# Stepwise changes to a nanobody against a Kribbella cupin protein

The target is a mannose-6-phosphate isomerase-like protein (cupin superfamily) from Kribbella.

Target sequence, possibly one domain of the protein: MTNEPIDLRAVLKTFDELWSPRIAARINDYDVRVTHVAGSYIWHVHETTDEFFLVLEGELSIALRDPDERVVSLTPGTVFVVPRGVYHRPFSDAGADIVVIDPAGTPTTGDTHDTLPDHIRTSTGIPLD

Starting nanobody, numbered sequentially along the chain: QVQLVESGGGLVRTGGSLRLSCAASGSDFTIILFKWYRQAPGLQREWIATIYRDGRTRYASSVEGRFTGSRENEETVYLYLNNLEPEDTAVYYCEVYLGETNEIYWGQGTQVTVSS

Predicted complex (target, then binder):
């Protein structure tokens, strides 16, 4: 057995860390990442890549500077793609489980970001065992 | 400033039950989530439960089905420990995360001892 369906909710039960995406699958040169989120992430940008967001559970908001500041809100089953070059800050007051699709090796903190708080660390995704 | 007080620990026989509580004080911050951890002597601290602001809960596989977390209000959570076994003996810690300030606070812990 070399390729089986992956239950994303089962993957999400294997870890508790916030903002620490696991690579659930790969398609072409893109990671399909899943993560728990709560509170506010940092403002960051991916200069050359778009970033895909899908909410599985809970609610996610994304603050954008595009070019003026605005906020989009995502509920379960909702998709939003942050265009390359757009500064953004994901946040969730109630917490959420989300899917993020980025090119493999994309850091969670982007190409440019604010100074990292102690409890936010840059990640390029953690492979499943 | 946030201060945490865990309580409800004690000595209980195998198969018994306890209710732990974690109460936060300090009114200037929003607590996004509470987490419960435990640490037995000589072992690493183990995550056991997360309780979100909206009341959703998640559990480690080692305690799922036996332990239940609940959120009483914005500042207080409980952890119900059922069908306790000697292997559950540990100091139980509460942690809070303040999303807007990115601060994490820990309690001092409460001892749970399960006798055979």

All structures and changes in binding described here are computational predictions rather than experimental observations.

## Step 1. R56→Q

With R56→Q in CDR2, the nanobody is expected to be a weaker binder than the starting design. The original arginine hydrogen-bonds to the backbone of target loop residues A94 and G95, whereas the glutamine variant cannot be placed on the target with confidence. Glutamine can also donate hydrogen bonds, but it is shorter and uncharged, so the position probably needs arginine's reach, its charge or both. The starting design remains the running best.

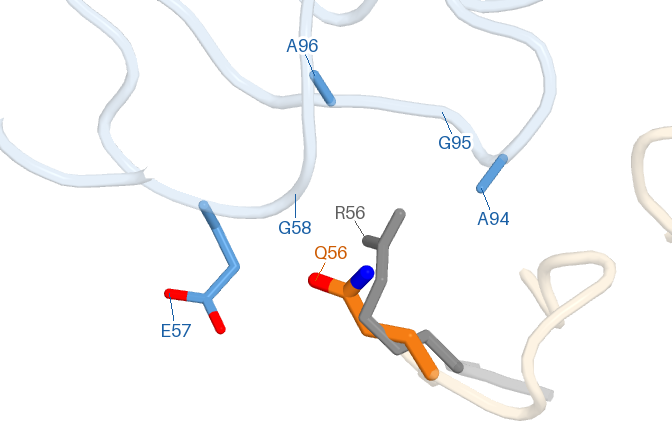
R56→Q near target E57, A94, G95 and A96, with the old side chain in gray, the new one in orange and target residues in blue. Dashes in these pictures mark polar contacts in a single prediction; only those that persist from model to model count as bonds in the text.

## Step 2. Y52→F

Y52→F, also in CDR2, gives what is expected to be a much weaker binder. The tyrosine lies against target G95, where the lack of a side chain lets a flat ring approach the backbone. Phenylalanine keeps the ring and loses only the hydroxyl, yet no reliable binding arrangement emerges. The hydroxyl appears to matter, although the contacts do not show why. Y52 stays.

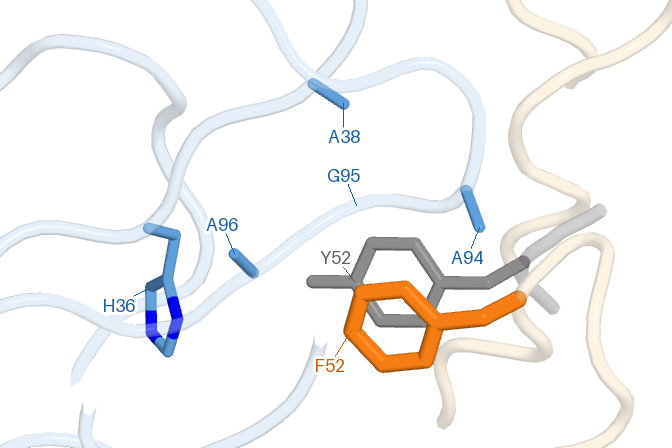
Y52→F beside target H36, A38, A94, G95 and A96.

## Step 3. D54→N + G99→R

The variant carrying D54→N + G99→R is expected to be a stronger binder. In CDR2, residue 54 touches target A94 both before and after losing its charge. In CDR3, G99 has no steady contact, while R99 forms a salt bridge with target D93. Binder R56 also changes partners, giving up the backbone of target A94 and G95 for contact with E57 and a salt bridge with D97.

Both changes make the binder more positive, which plausibly suits this acidic patch, but their contributions cannot be separated. Both are carried forward in the new running best.

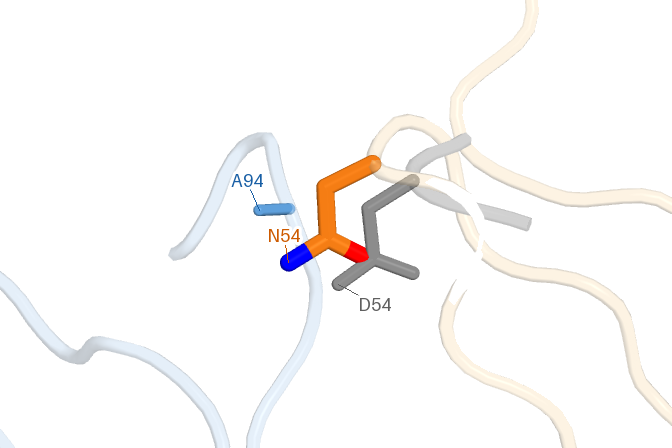
D54→N next to target A94.

## Step 4. N102→A

After N102→A in CDR3, the nanobody is expected to bind about as well as the running best. Asparagine and alanine both rest against target H119, suggesting that the amide adds little at this stage and that a small side chain can maintain the contact. The change is not adopted.

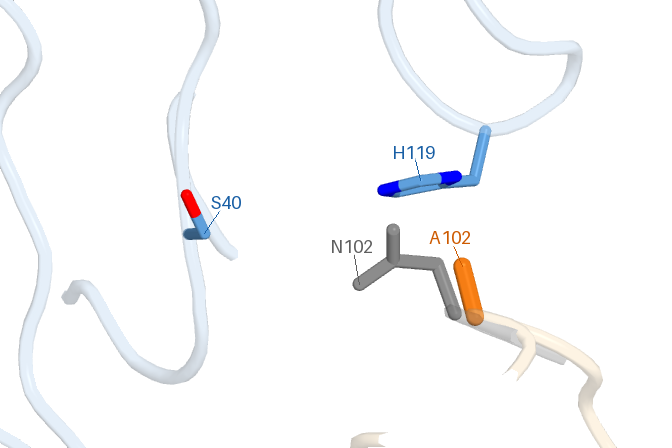
N102→A with target S40 and H119.

## Step 5. I32→N + N54→L

A much weaker binder is expected from I32→N + N54→L. In the running best, CDR1 residue I32 sits against target A38 and G39, and N54 against target A94. The variant has no dependable placement, so its new contacts are unknown. A polar amide may be a poor partner for the small, nonpolar A38 and G39, and leucine may fit badly beside A94, but either change could be responsible. Neither is kept.

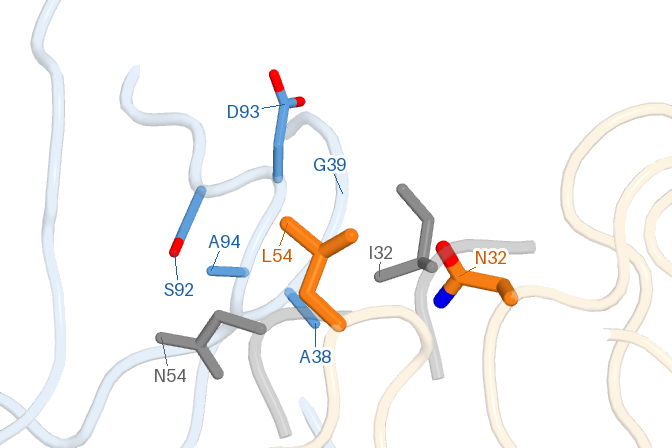
I32→N + N54→L around target A38, G39, S92, D93 and A94.

## Step 6. I32→A + R58→S

Combining I32→A + R58→S is expected to make the nanobody a much weaker binder. Alanine removes most of the side chain that meets target A38 and G39. Serine replaces a CDR2 arginine that both lies against and hydrogen-bonds to H36, on a target strand. The shortened side chains probably cannot reach these partners, although the predicted complex is too uncertain to confirm this, and the loss cannot be assigned to one change. The running best stands.

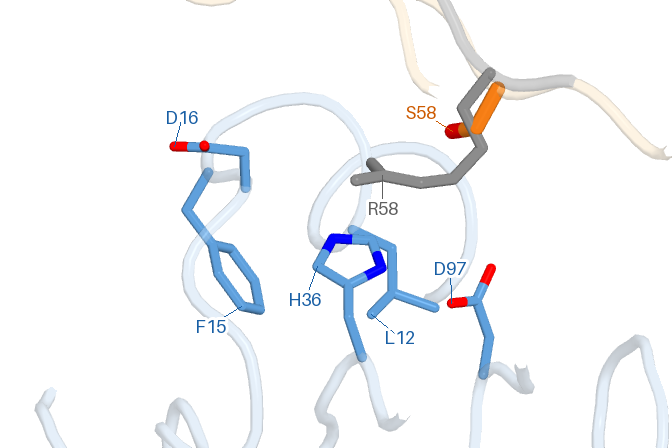
R58→S with target L12, F15, D16, H36 and D97.

## Step 7. I104→F

I104→F in CDR3 yields a design that is expected to be a stronger binder. The isoleucine has no consistent contact with the target, but phenylalanine reaches target H119. A broad aromatic ring is a good partner for a histidine ring, and this added contact is the likely source of the gain. Binder E103 now lies close to target D118, a pairing of like charges that does not cancel the predicted benefit. F104 joins the running best.

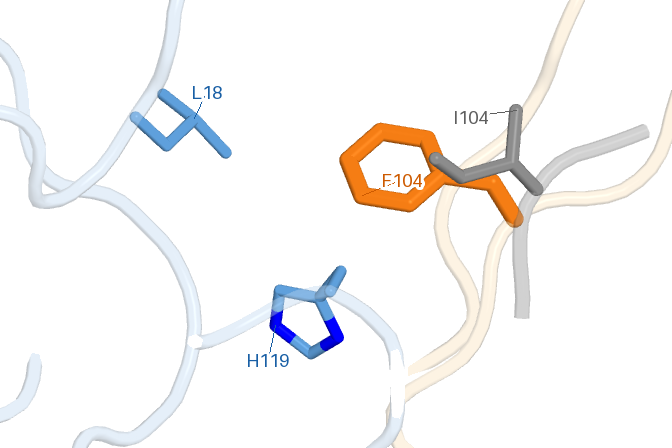
I104→F beside target L18 and H119.

## Step 8. Y52→V + F104→G

With Y52→V + F104→G, the design is expected to be a much weaker binder. The pair removes the binder's ring against target G95 and its ring against target H119, and the resulting complex cannot be modelled reliably. Valine offers no comparable flat face, and glycine has no side chain at all. Steps 2 and 7 suggest that both positions matter, though their shares of this loss are unknown. Both aromatic residues are retained.

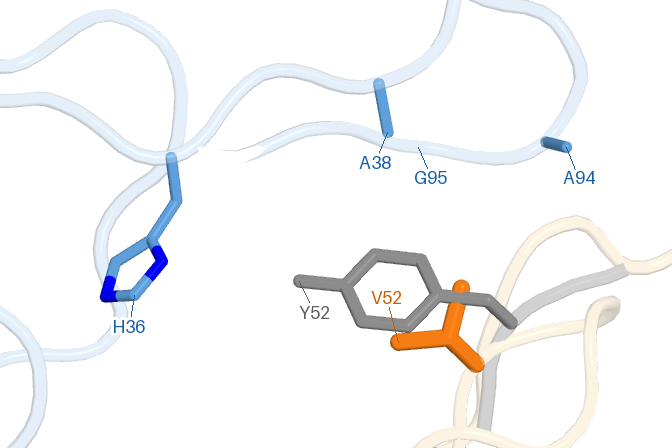
Y52→V near target H36, A38, A94 and G95.

## Step 9. N54→Y + N102→S

The pair N54→Y + N102→S is expected to produce a weaker binder. Tyrosine at 54 still touches target A94 and gains no new partner despite its size. In the running best, N102 now both leans on target H119 and hydrogen-bonds to it through the binder's backbone; serine preserves the bond but loses the close fit. Either that loss or poorly accommodated bulk at 54 could account for the result. Both asparagines stay.

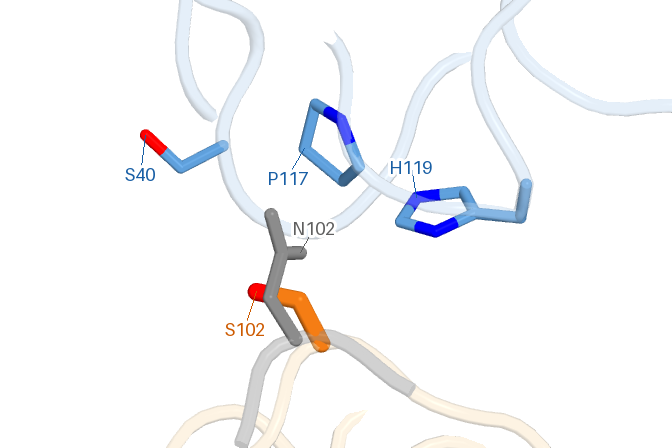
N102→S with target S40, P117 and H119.

## Step 10. I32→Q

On its own, I32→Q is expected to give a weaker binder. Isoleucine here spans target A38, G39 and D93. Glutamine stays against G39 and hydrogen-bonds to its backbone but leaves A38 and D93, while binder Y97 loses touch with target G39. The new bond apparently does not repay the loss of a branched, nonpolar side chain, perhaps because an amide must shed water to enter the interface. I32 is retained.

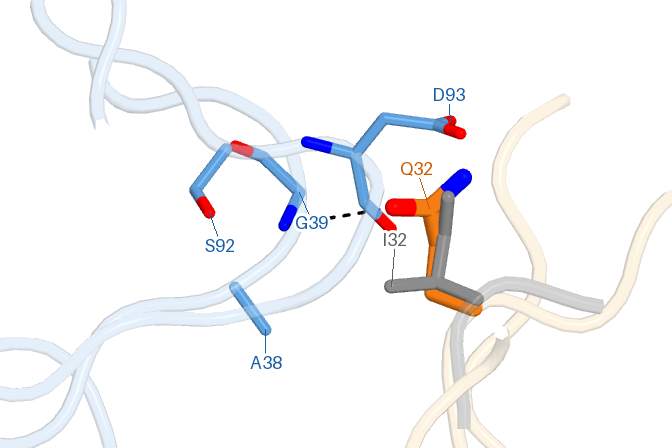
I32→Q among target A38, G39, S92 and D93.

## Step 11. Y52→W

A much weaker binder is the expectation for Y52→W. The tyrosine's contact with target G95 gives way to a complex with no well-defined arrangement. Tryptophan may be too wide for the site, and like phenylalanine it lacks the phenolic hydroxyl. Aromatic character alone appears insufficient, and the running best is unchanged.

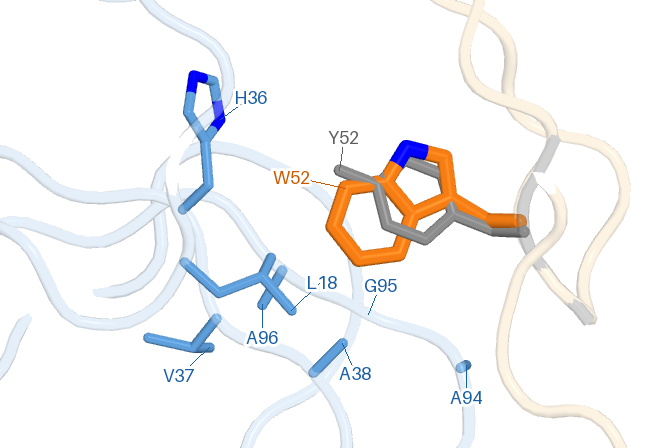
Y52→W with target L18, H36, A38, A94, G95 and A96.

## Step 12. Y52→T + R56→N

The nanobody with Y52→T + R56→N is expected to be a much weaker binder. Threonine loses the contact with target G95 and only grazes A94. Asparagine hydrogen-bonds to target E57 but cannot replace arginine's salt bridge with D97.

The disturbance spreads: binder I32 leaves target A38 and G39, and binder R53 loses a salt bridge with target D93. New contacts from binder L33 to target A38 and from R53 to target A94 seem not to compensate. The outcome agrees with the earlier single changes at 52 and 56, and neither substitution is kept.

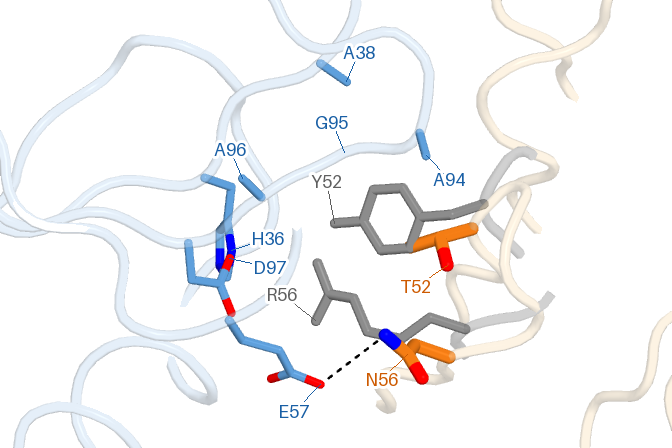
Y52→T + R56→N near target H36, A38, E57, A94, G95 and D97.

## Step 13. I32→L

I32→L is expected to leave the nanobody neither a stronger nor a weaker binder to any clear degree. Leucine keeps the contact with target D93 but not those with A38 and G39. Set beside the glutamine result, this suggests that a nonpolar side chain of this size matters more than its exact contacts. The running best keeps isoleucine.

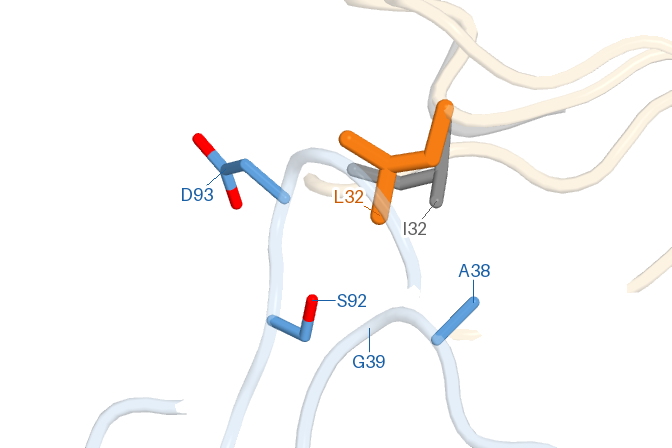
I32→L beside target A38, G39, S92 and D93.

## Step 14. L33→F

Changing CDR1 by L33→F is expected to result in a much weaker binder. Leucine meets target L18 in a nonpolar contact, which phenylalanine keeps while also reaching A38. However, binder I32 separates from target G39 and binder Y97 from target H119. Binder E103 also moves away from the like-charged target D118. The larger ring probably pushes neighbouring parts of the interface apart, at a cost exceeding its extra contact. L33 stays.

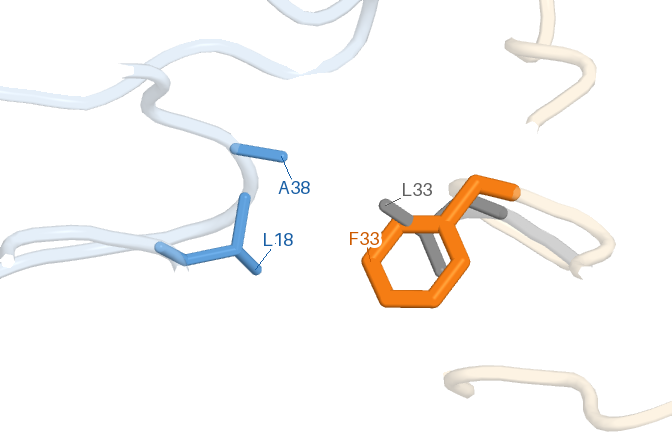
L33→F with target L18 and A38.

## Step 15. N102→W

With N102→W, a weaker binder is expected. Tryptophan preserves asparagine's contact and backbone hydrogen bond with target H119 and extends to target I42 and P117, while binder Y97 loses contact with target G39. Since alanine was tolerated earlier, the bulky ring may be disturbing how CDR3 sits, though the contacts do not fully explain the decline. The change is dropped.

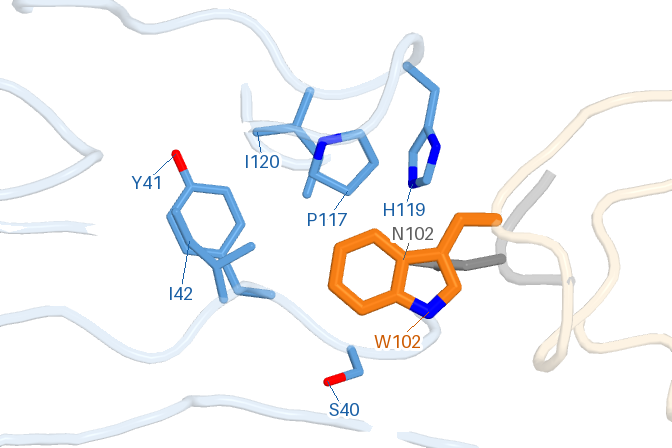
N102→W among target S40, Y41, I42, P117, H119 and I120.

## Step 16. L33→R

L33→R is expected to make a much weaker binder. It puts a long, charged side chain where leucine meets target L18, and the variant finds no convincing position on the target. A charge is costly to bury against a nonpolar partner. Together with the phenylalanine result, this suggests that the site selects for both modest size and hydrophobicity. Leucine is retained.

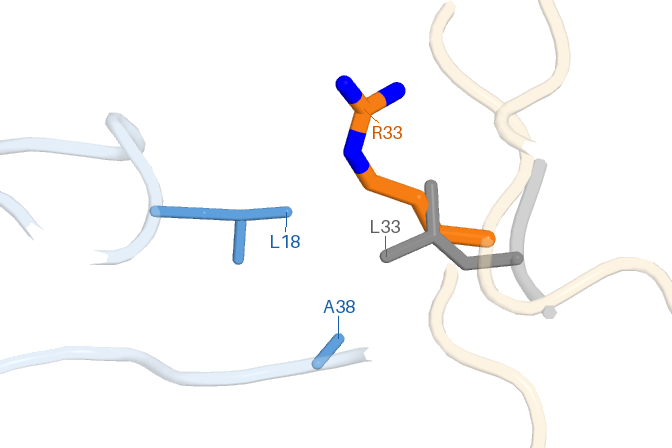
L33→R near target L18 and A38.

## Step 17. Y97→L

The design with Y97→L in CDR3 is expected to be a stronger binder. Tyrosine touches target L18, A38, G39 and H119 and hydrogen-bonds to H119, whereas leucine touches only A38. Elsewhere, binder N102 gains contact with target S40, and binder E103 settles against target D118 and hydrogen-bonds to its backbone. The smaller side chain may let the rest of CDR3 sit closer, outweighing the contacts it surrenders. L97 is carried forward.

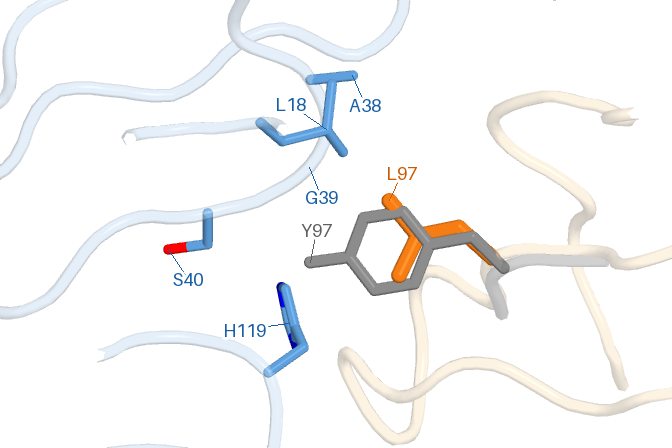
Y97→L with target L18, A38, G39, S40 and H119.

## The final design

The overall best design carries D54→N + Y97→L + G99→R + I104→F. It is expected to be a much stronger binder than the starting nanobody, and its interface is predicted with confidence.

Final sequence: QVQLVESGGGLVRTGGSLRLSCAASGSDFTIILFKWYRQAPGLQREWIATIYRNGRTRYASSVEGRFTGSRENEETVYLYLNNLEPEDTAVYYCEVLLRETNEFYWGQGTQVTVSS

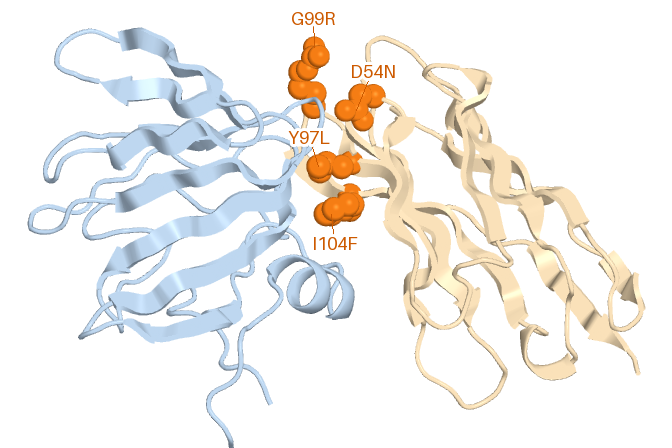
The final complex, with the target in pale blue, the binder in pale orange and side chains that differ from the start as orange spheres.

## What this target wants from a binder

The predictions favor positive side chains facing the target's acidic patch: binder R53 and R99 at target D93, and R56 at E57 and D97. The neutral N54 sits beside target A94, though it was only introduced together with R99. Tyrosine is preferred at 52, against target G95, since every variant replacing it is predicted to bind much more weakly. Binder R58 holds target H36, and K35, Y37 and W47 meet target D16, but none was varied alone.

Around target L18, A38 and G39, the predictions favor medium-sized aliphatic residues: isoleucine or leucine at binder position 32, and leucine at 33 and 97. They also favor phenylalanine at 104, which finally lies against target L18 and H119, and a compact residue at 102, where asparagine hydrogen-bonds to the backbone of target S40.

The changes to avoid, on these predictions, are a polar residue at 32, an aromatic ring or positive charge at 33, a shorter neutral side chain at 56, and tryptophan at 102. A side chain that fits and leaves its neighbours well seated tends to be favored over one that simply touches more of the target.